# Side-chain swaps in a minibinder against a Tae4 amidase

The target is a T6SS effector amidase of the Tae4 family, from Massilia.

Target sequence: MKPSYAQVLQHFPAHTSRHELYSEIGWDDLSNNPAYMNTCAVRMSYGLLRAGVPLPGARIKAKSGPLAGKYIEPGQAKLSEILKIVWGKPEVYPDEDAARVGIGDRTGVISFFRIGGGPIGHIDLIAQRPGSRFQDCARTCYWAAKPIWFWPLN

Starting binder: QEREAEARRAANAALAIELRELLYDDPDYRRLPPSHRRIVDRGLDELARSGNPAFRRYVQRNRARLAREGSRLARMSRDELAAFFDRVRRQ

Modelled complex:
Amino acid sequence: MKPSYAQVLQHFPAHTSRHELYSEIGWDDLSNNPAYMNTCAVRMSYGLLRAGVPLPGARIKAKSGPLAGKYIEPGQAKLSEILKIVWGKPEVYPDEDAARVGIGDRTGVISFFRIGGGPIGHIDLIAQRPGSRFQDCARTCYWAAKPIWFWPLN
Amino acid sequence: QEREAEARRAANAALAIELRELLYDDPDYRRLPPSHRRIVDRGLDELARSGNPAFRRYVQRNRARLAREGSRLARMSRDELAAFFDRVRRQ
């Protein structure tokens, strides 16, 4: 079941520091681990789980806080595959220009693959900037990605 | 040649992600208006996107002081930020 954009956004920890986020979910031991420096999928998992979206196959258990006992997916690509299972096929765009046109004024989850041609991706919430034709991510958009996946949320 | 350019872009992308995570740990940076942070994000994305060596030099110059970089960026006006990234780009 797909939640609304607002339901995910209200739980999405866009501005919480990494240490505050990890402390809440009982991951203090991971706060200084370089493999967990990229927080994007943890934050998206948090928002999705709090909004009632199951994450089958997510790998790391939250030890404390509102999500205690639930599994969080810290990897962008794996979380994107989980969302394909839960929500079906995303809209797939080959680059920034296609994604900006195709997404338009819609809101939802955006996943950026192979940023700069490397193995690292980013997953975020996206919406149209008030008073503008441009879109903004809740944290950061990485438009140097190919491909870009998008799931609309009302 | 193309493999080397791809490797530079990939390395710069990893550095940009790490840098932005460190900046978000700075409360002064987190308090910036969204329009301010967008200028910083665009500047970093542009520097990283092309594999620009100026981005690597910027990170090397500022690595030891990264915890303070958010406060420094937070005190700049939007025009100062744009000029700053233009200067870094020209290095």
């Amino acid at each position: 079941m797909k939640p609304s954009y607002a339901q995910v956004l209200q739980h999405f920890p866009a501005h919480t520091s990494r240490h505050e986020l990890y402390s809440e979910i009982g991951w203090d031991d991971l706060s200084n681990n370089p493999a967990y420096m990229n927080t994007c999928a943890v934050r998206m998992s948090y928002g999705l789980l709090r909004a009632g979206v199951p994450l089958p196959g997510a790998r790391i258990k939250a030890k404390s806080g509102p999500l205690a006992g639930k599994y969080i997916e810290p990897g962008q690509a794996k979380l994107s595959e989980i969302l394909k299972i839960v929500w079906g096929k995303p809209e797939v765009y080959p680059d920034e220009d296609a994604a900006r046109v195709g997404i338009g004024d819609r809101t939802g989850v955006i996943s950026f693959f192979r940023i700069g041609g490397g193995p690292i991706g980013h997953i975020d919430l996206i919406a149209q900037r008030p008073g503008s034709r441009f879109q903004d991510c809740a944290r950061t958009c990485y438009w140097a990605a190919k491909p870009i996946w998008f799931w609309p949320l009302n | 040649q193309e493999r080397e350019a791809e490797a530079r872009r990939a390395a710069n992308a990893a550095l940009a992600i790490e840098l932005r995570e460190l900046l978000y740990d700075d409360p002064d940076y987190r308090r910036l208006p969204p329009s301010h942070r967008r200028i910083v994000d665009r500047g970093l994305d542009e520097l990283a996107r092309s594999g620009n060596p100026a981005f690597r030099r910027y990170v090397q110059r500022n690595r030891a002081r990264l915890a303070r970089e958010g406060s420094r960026l937070a005190r700049m006006s939007r025009d100062e930020l744009a000029a700053f990234f233009d200067r870094v780009r020209r290095q």

All structures and binding effects described here came from computation, not from measurement.

## Step 1: E6R/E21D

With E6R/E21D in the binder, predicted engagement with the target was impaired. Both swaps sat in helix 1. Glu6 had rested against the target's Gly117, whereas Arg6 found no stable partner.

Glu21 had packed against the target's Met37, Asn38 and Thr39, hydrogen bonded to Thr39 and its backbone, and formed a salt bridge with Arg139. Asp21 kept only the salt bridge. Aspartate has the same charge but is one carbon shorter, so it probably lacked the reach to serve both sites. Either swap could have contributed, and the starting binder remained the working design.

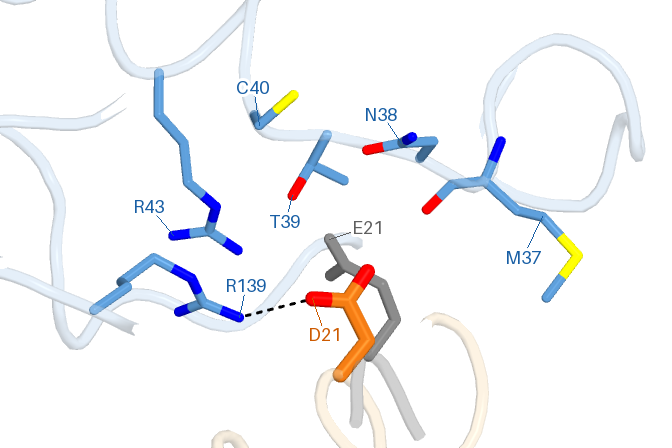
E21D beside the target's Met37, Asn38, Thr39 and Arg139, with the old side chain in gray, the new one in orange and target residues in blue. Only one of the repeated predictions is pictured each time, with dashes for its possible hydrogen bonds; the text counts only contacts that most of the models share.

## Step 2: A14G/R20V

Once A14G/R20V was adopted, the target was predicted to be held much more tightly. Position 14 in helix 1 only grazed the target's Ile120, as either alanine or glycine. Further along, Arg20 had packed against the target's Thr140 and Tyr142 and hydrogen bonded to the tyrosine. Val20 kept just the Thr140 contact.

A compact, nonpolar side chain may have let the binder settle better against this loop. In helix 3, Arg38 traded the target's Arg129 for Phe134, and Asp45 gained a hydrogen bond to the backbone of the target's Ala144, despite nearing the like-charged Glu96. The binder's Asp25 lost its salt bridge to Arg18. The pair entered the working design.

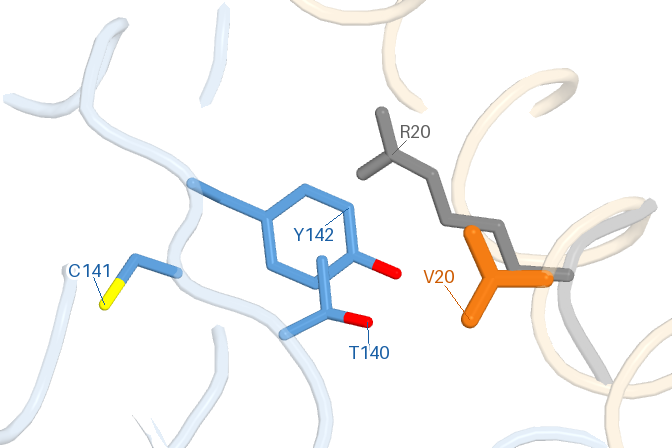
R20V with the target's Thr140, Cys141 and Tyr142.

## Step 3: I17V/D41S

Predicted binding under I17V/D41S was greatly impaired. In helix 1, Val17 kept isoleucine's packing against the target's Ile120 and Tyr142 but no longer reached Asn38. In helix 3, Asp41 had brushed the target's Arg139 and Thr140, while Ser41 brushed only Thr140.

The binder's Arg38 and Asp45 also gave up their newly gained contacts, and Asp25 regained its salt bridge, as though the interface had slipped back to its earlier arrangement. This step alone could not separate the swaps, and neither was kept.

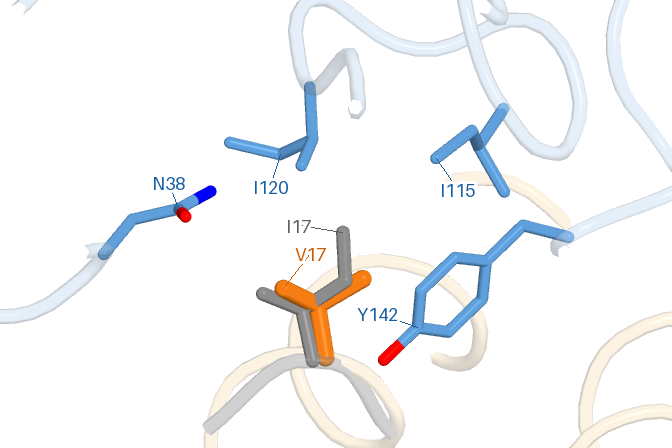
I17V among the target's Asn38, Ile115, Ile120 and Tyr142.

## Step 4: D25H/D41Y

When the binder took on D25H/D41Y, its predicted engagement fell sharply. Asp25, in helix 1, had hydrogen bonded to the backbone of the target's Arg18, but His25 merely skimmed Ser17 and His19.

Tyr41 did more than aspartate had, packing against the target's Arg139 and Thr140 and bonding to the Arg139 backbone. However, the binder's Tyr24 lost its own bond to that backbone, and Asp45 lost its bond to Ala144. The bulky ring may have gained contacts at its neighbors' expense. The working design stayed as it was.

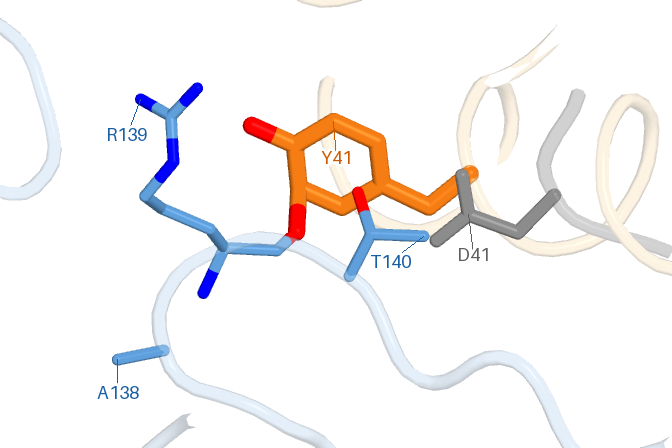
D41Y next to the target's Ala138, Arg139 and Thr140.

## Step 5: E21D/D41E

With E21D/D41E adopted, the modelled hold on the target was far weaker. No reliable bound structure emerged, so the new contacts could not be read. Both swaps preserved charge and changed length, shortening the acid that linked the target's Thr39 and Arg139 and lengthening the one beside Arg139 and Thr140. Negative charge alone was apparently not enough, and the pair was dropped.

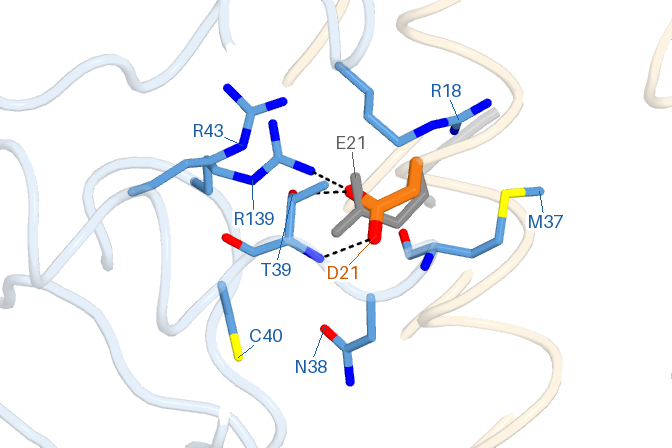
E21D with target residues including Arg18, Thr39, Arg43 and Arg139.

## Step 6: E21N/R49V

Binding under E21N/R49V was computed to be severely impaired, and the binder's placement was uncertain. Asn21 was shorter than glutamate and had no charge to offer the target's Arg139. Arg49, in helix 3, had formed a salt bridge with the target's Glu96, bonded to the Trp143 backbone and packed against Ala144. Valine's side chain can make neither polar interaction. Removing charge pairs on both helices plausibly explained the loss, and neither swap was retained.

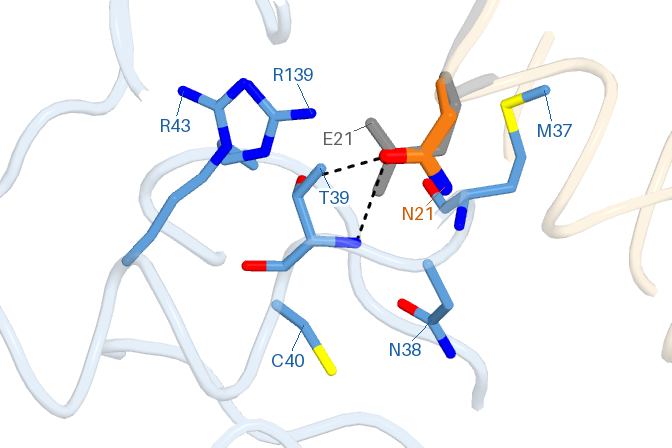
E21N near the target's Met37, Asn38, Thr39 and Arg139.

## Step 7: R9E/E21A

When the binder carried R9E/E21A, its expected engagement dropped steeply, again without a trustworthy bound structure. R9E reversed the charge of a helix 1 residue that had lain against the target's Gly116. E21A left only a methyl group, which could not replace glutamate's bonds to the target's Thr39 and Arg139. That seemed the likelier cause, though it was not isolated. Both were discarded.

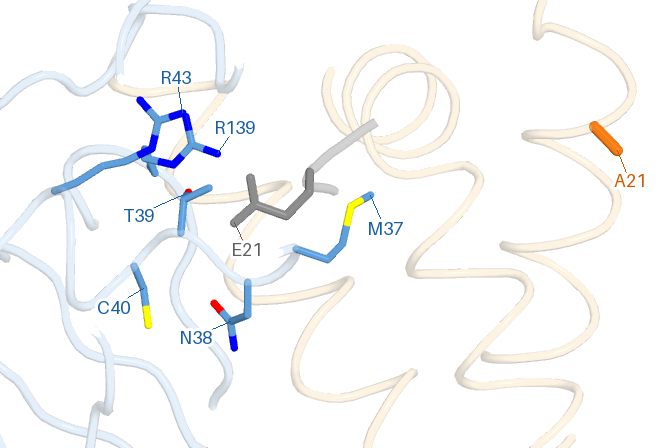
E21A, laid onto the earlier design's pose, with the target's Met37, Asn38, Thr39 and Arg139.

## Step 8: G14A/E69L/R78L

After G14A/E69L/R78L was adopted, the target was predicted to be held more tightly. The restored Ala14 still only grazed the target's Ile120. Positions 69 and 78, in helices 4 and 5, had no lasting target contact before or after. The binder's Asp45 gained packing against the target's Trp143.

Contacts explained little here. Alanine favors helices more than glycine does, and the leucines may have steadied the binder's fold. All three joined the working design. Since Gly14 proved dispensable, R20V looked the likelier source of the gain in step 2.

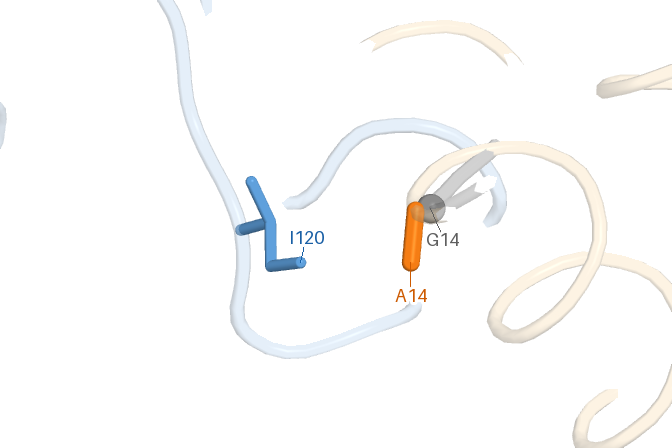
G14A beside the target's Ile120.

## Step 9: S50N/L69E

Modelled binding under S50N/L69E was far poorer, with no dependable placement of the binder. Neither Ser50 in helix 3 nor Leu69 in helix 4 had been in steady contact with the target, so the interface offered no explanation. Earlier designs had accommodated Glu69, which cast some suspicion on Asn50 and an effect on the fold. The working design kept Ser50 and Leu69.

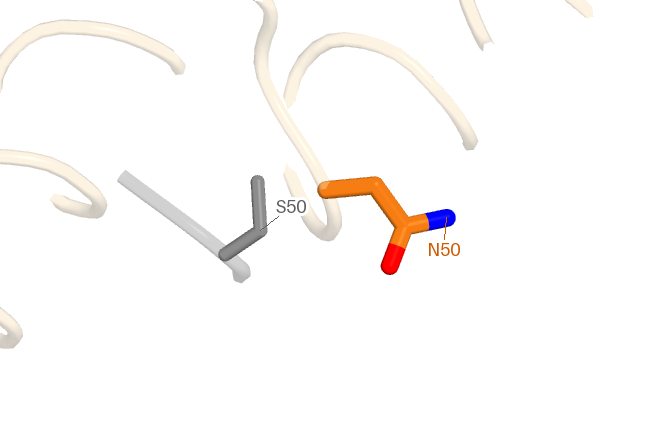
S50N, with no target residue close enough to be drawn.

## Step 10: I17Q/R30Q/R42K

With I17Q/R30Q/R42K in the binder, predicted engagement was heavily impaired. Gln17 still packed against the target's Ile120 and Tyr142, and it added hydrogen bonds to Asn38 and the Gly121 backbone. In helix 2, Gln30 kept arginine's bond to the backbone of the target's His15 but lost the packing there. In helix 3, Arg42 had formed a salt bridge with the target's Glu96, while Lys42 made no consistent contact.

The new hydrogen bonds may not have repaid the cost of placing a polar amide against a largely nonpolar patch, and the lost salt bridge could also have mattered. None of the swaps was kept.

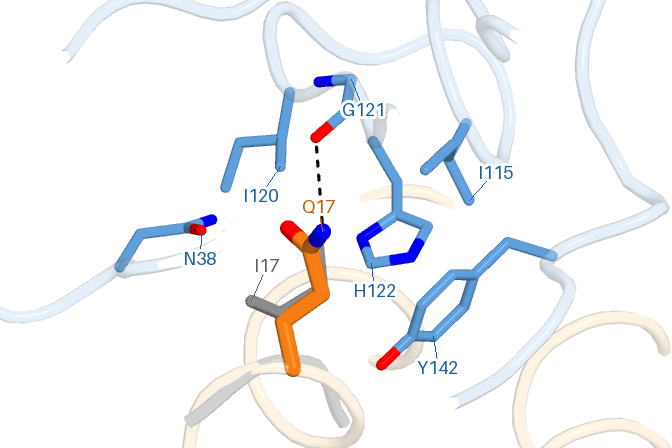
I17Q among the target's Asn38, Ile120, Gly121 and Tyr142.

## Step 11: I17V/D28A

On adopting I17V/D28A, the binder was expected to hold the target more tightly. As before, Val17 packed against the target's Ile120 and Tyr142 and let go of Asn38. Position 28, in helix 2, had no regular target contact as either residue, and the binder's Glu18 lost its packing against Met37.

No new contact accounted for the gain. Still, valine was evidently acceptable at 17, which pointed toward D41S as the problem in step 3, although the surrounding sequence had since changed. Both swaps went into the working design.

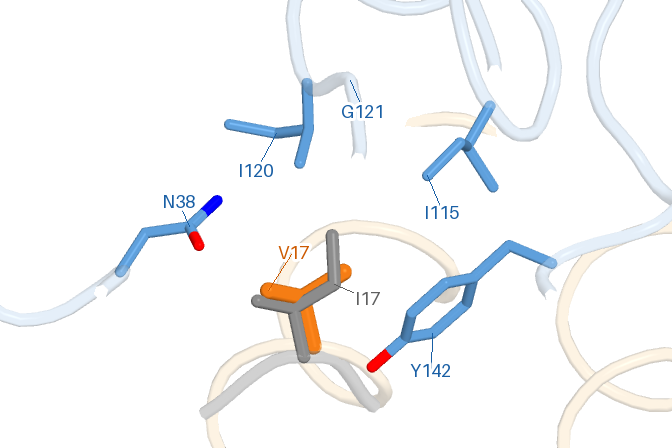
I17V with the target's Asn38, Ile115, Ile120, Gly121 and Tyr142.

## Step 12: A13L/R38I

Predicted binding under A13L/R38I suffered badly. In helix 1, Ala13 had packed against the target's Ile115, and Leu13 extended to Ile120 and Tyr142 as well. Meanwhile, the binder's Val17 lost Ile120, Val20 lost Thr140, and Ala10 lost its backbone hydrogen bond with Gly116. The larger side chain may have wedged the helix away from the target.

Ile38 also gave up arginine's packing against the target's Phe134 and its salt bridge with Asp136. Either change could have been costly, and both were rejected.

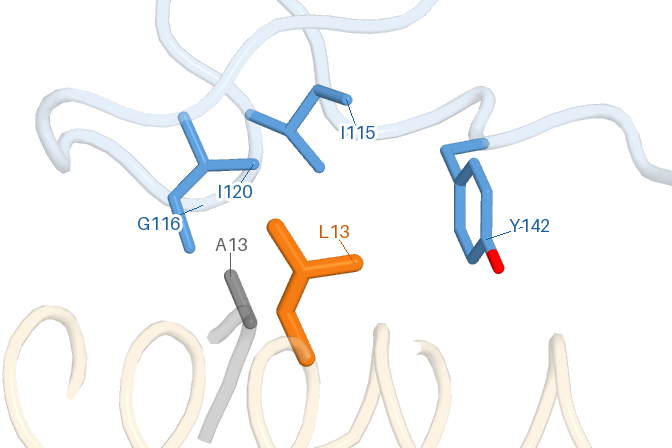
A13L against the target's Ile115, Gly116, Ile120 and Tyr142.

## Step 13: R9M/E21K/D41N

When the binder took on R9M/E21K/D41N, its computed engagement was far weaker, and no convincing complex formed. Met9 removed the charge beside the target's Gly116, and Asn41 neutralized the acid that had skimmed Arg139, Thr140 and Cys141. Lys21 put a positive charge where glutamate had paired with the target's Arg139, with Arg43 also nearby. Repulsion was a reasonable but untested explanation. The working design was unchanged.

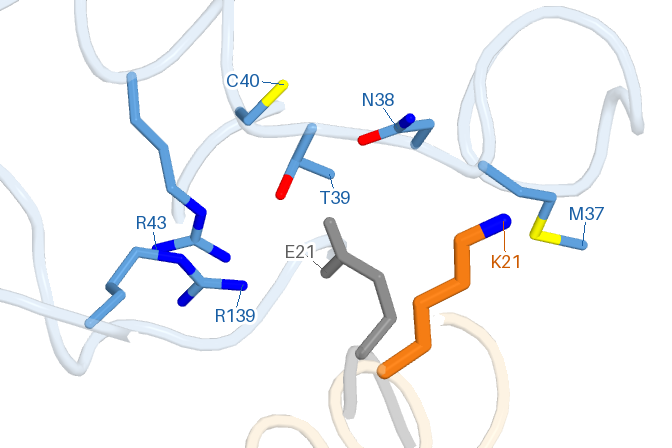
E21K near the target's Thr39, Arg43 and Arg139.

## Step 14: A10N/V17F/Y24Q

With A10N/V17F/Y24Q adopted, the predicted grip on the target loosened greatly, and the bound structure was too uncertain to interpret. All three swaps lay in helix 1. Ala10 had come close enough to the target's Gly116 for their backbones to hydrogen bond, Val17 had fitted against Ile120 and Tyr142, and Tyr24 had packed against Arg139 and bonded to its backbone. Asparagine and phenylalanine may have crowded their sites, while glutamine lacked tyrosine's broad ring. None was carried forward.

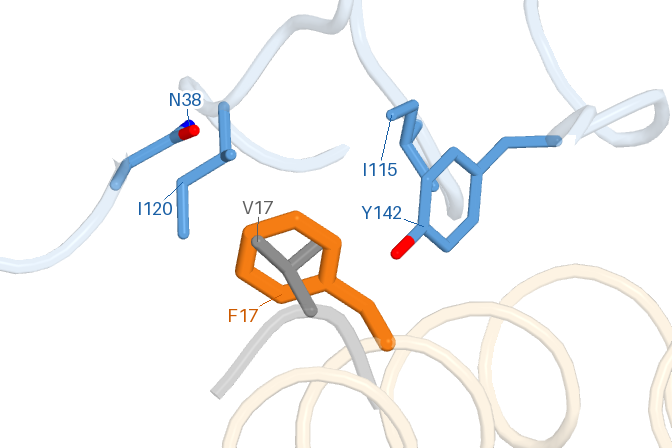
V17F among the target's Asn38, Ile115, Ile120 and Tyr142.

## Step 15: R9W/D45W

Binding under R9W/D45W was predicted to be much worse. Trp9 lay against the target's Gly116 just as arginine had. Asp45 had packed against the target's Trp143 and Ala144 and hydrogen bonded to their backbones, despite sitting near Glu96.

Trp45 removed that like-charge pairing and packed against Tyr142 and Ala144, but the backbone bonds disappeared, as did the bond from the binder's Arg49 to Trp143. This stretch of exposed backbone seemed to suit a small polar group better than a large ring. The swaps were not kept.

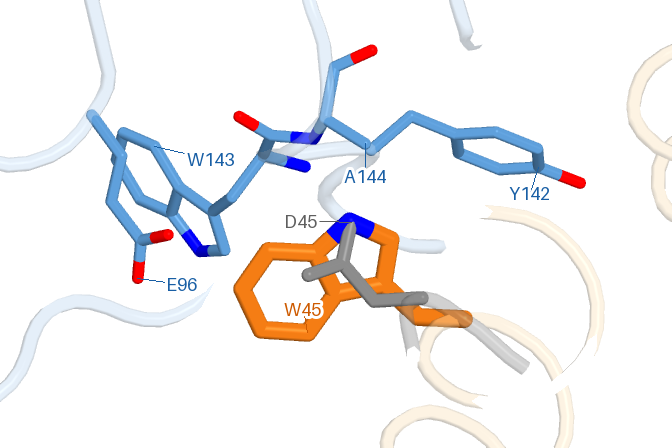
D45W with the target's Glu96, Tyr142, Trp143 and Ala144.

## The final design

The best design came from step 11 and differed from the start by I17V/R20V/D28A/E69L/R78L. Its interface was modelled with confidence, and its predicted binding was far better than the starting binder's.

Final binder: QEREAEARRAANAALAVELVELLYDDPAYRRLPPSHRRIVDRGLDELARSGNPAFRRYVQRNRARLARLGSRLARMSLDELAAFFDRVRRQ

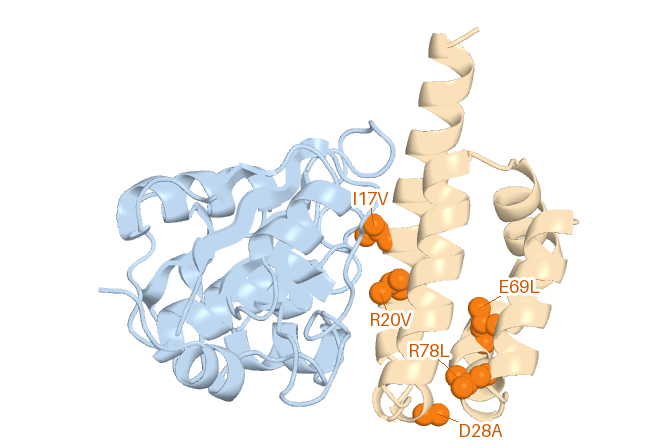
The whole final complex, with the target in pale blue, the binder in pale orange and side chains that differ from the start as orange spheres.

## What this target wants from a binder

The predictions favored a helix 1 lined with compact, nonpolar side chains: Ala10 and Ala13 against the target's Gly116 and Ile115, valine or isoleucine at 17 against Ile120 and Tyr142, and Val20 against Thr140 and Tyr142. Beside these, they favored a full-length glutamate at 21 to link the target's Thr39 and Arg139, with Tyr24 against Arg139. Asp25 and Arg30 bonded to the target's backbone at Arg18 and His15.

On helix 3, the favored residues were charged. Arg38 paired with the target's Asp136 and Arg49 with Glu96, while Arg37 bonded to the backbone of Cys137 and Arg139, and Asp45 to that of Trp143 and Ala144. Asp41 seemed worth keeping despite its light contact.

Every design that replaced Glu21 or Asp41 fared worse, as did those with added bulk at 13, 17 or 45 or a polar residue at 17. Because swaps always came in groups, these cautions remain inferences. Overall, the predictions favored a close fit that preserved the existing polar network over extra contacts from larger side chains.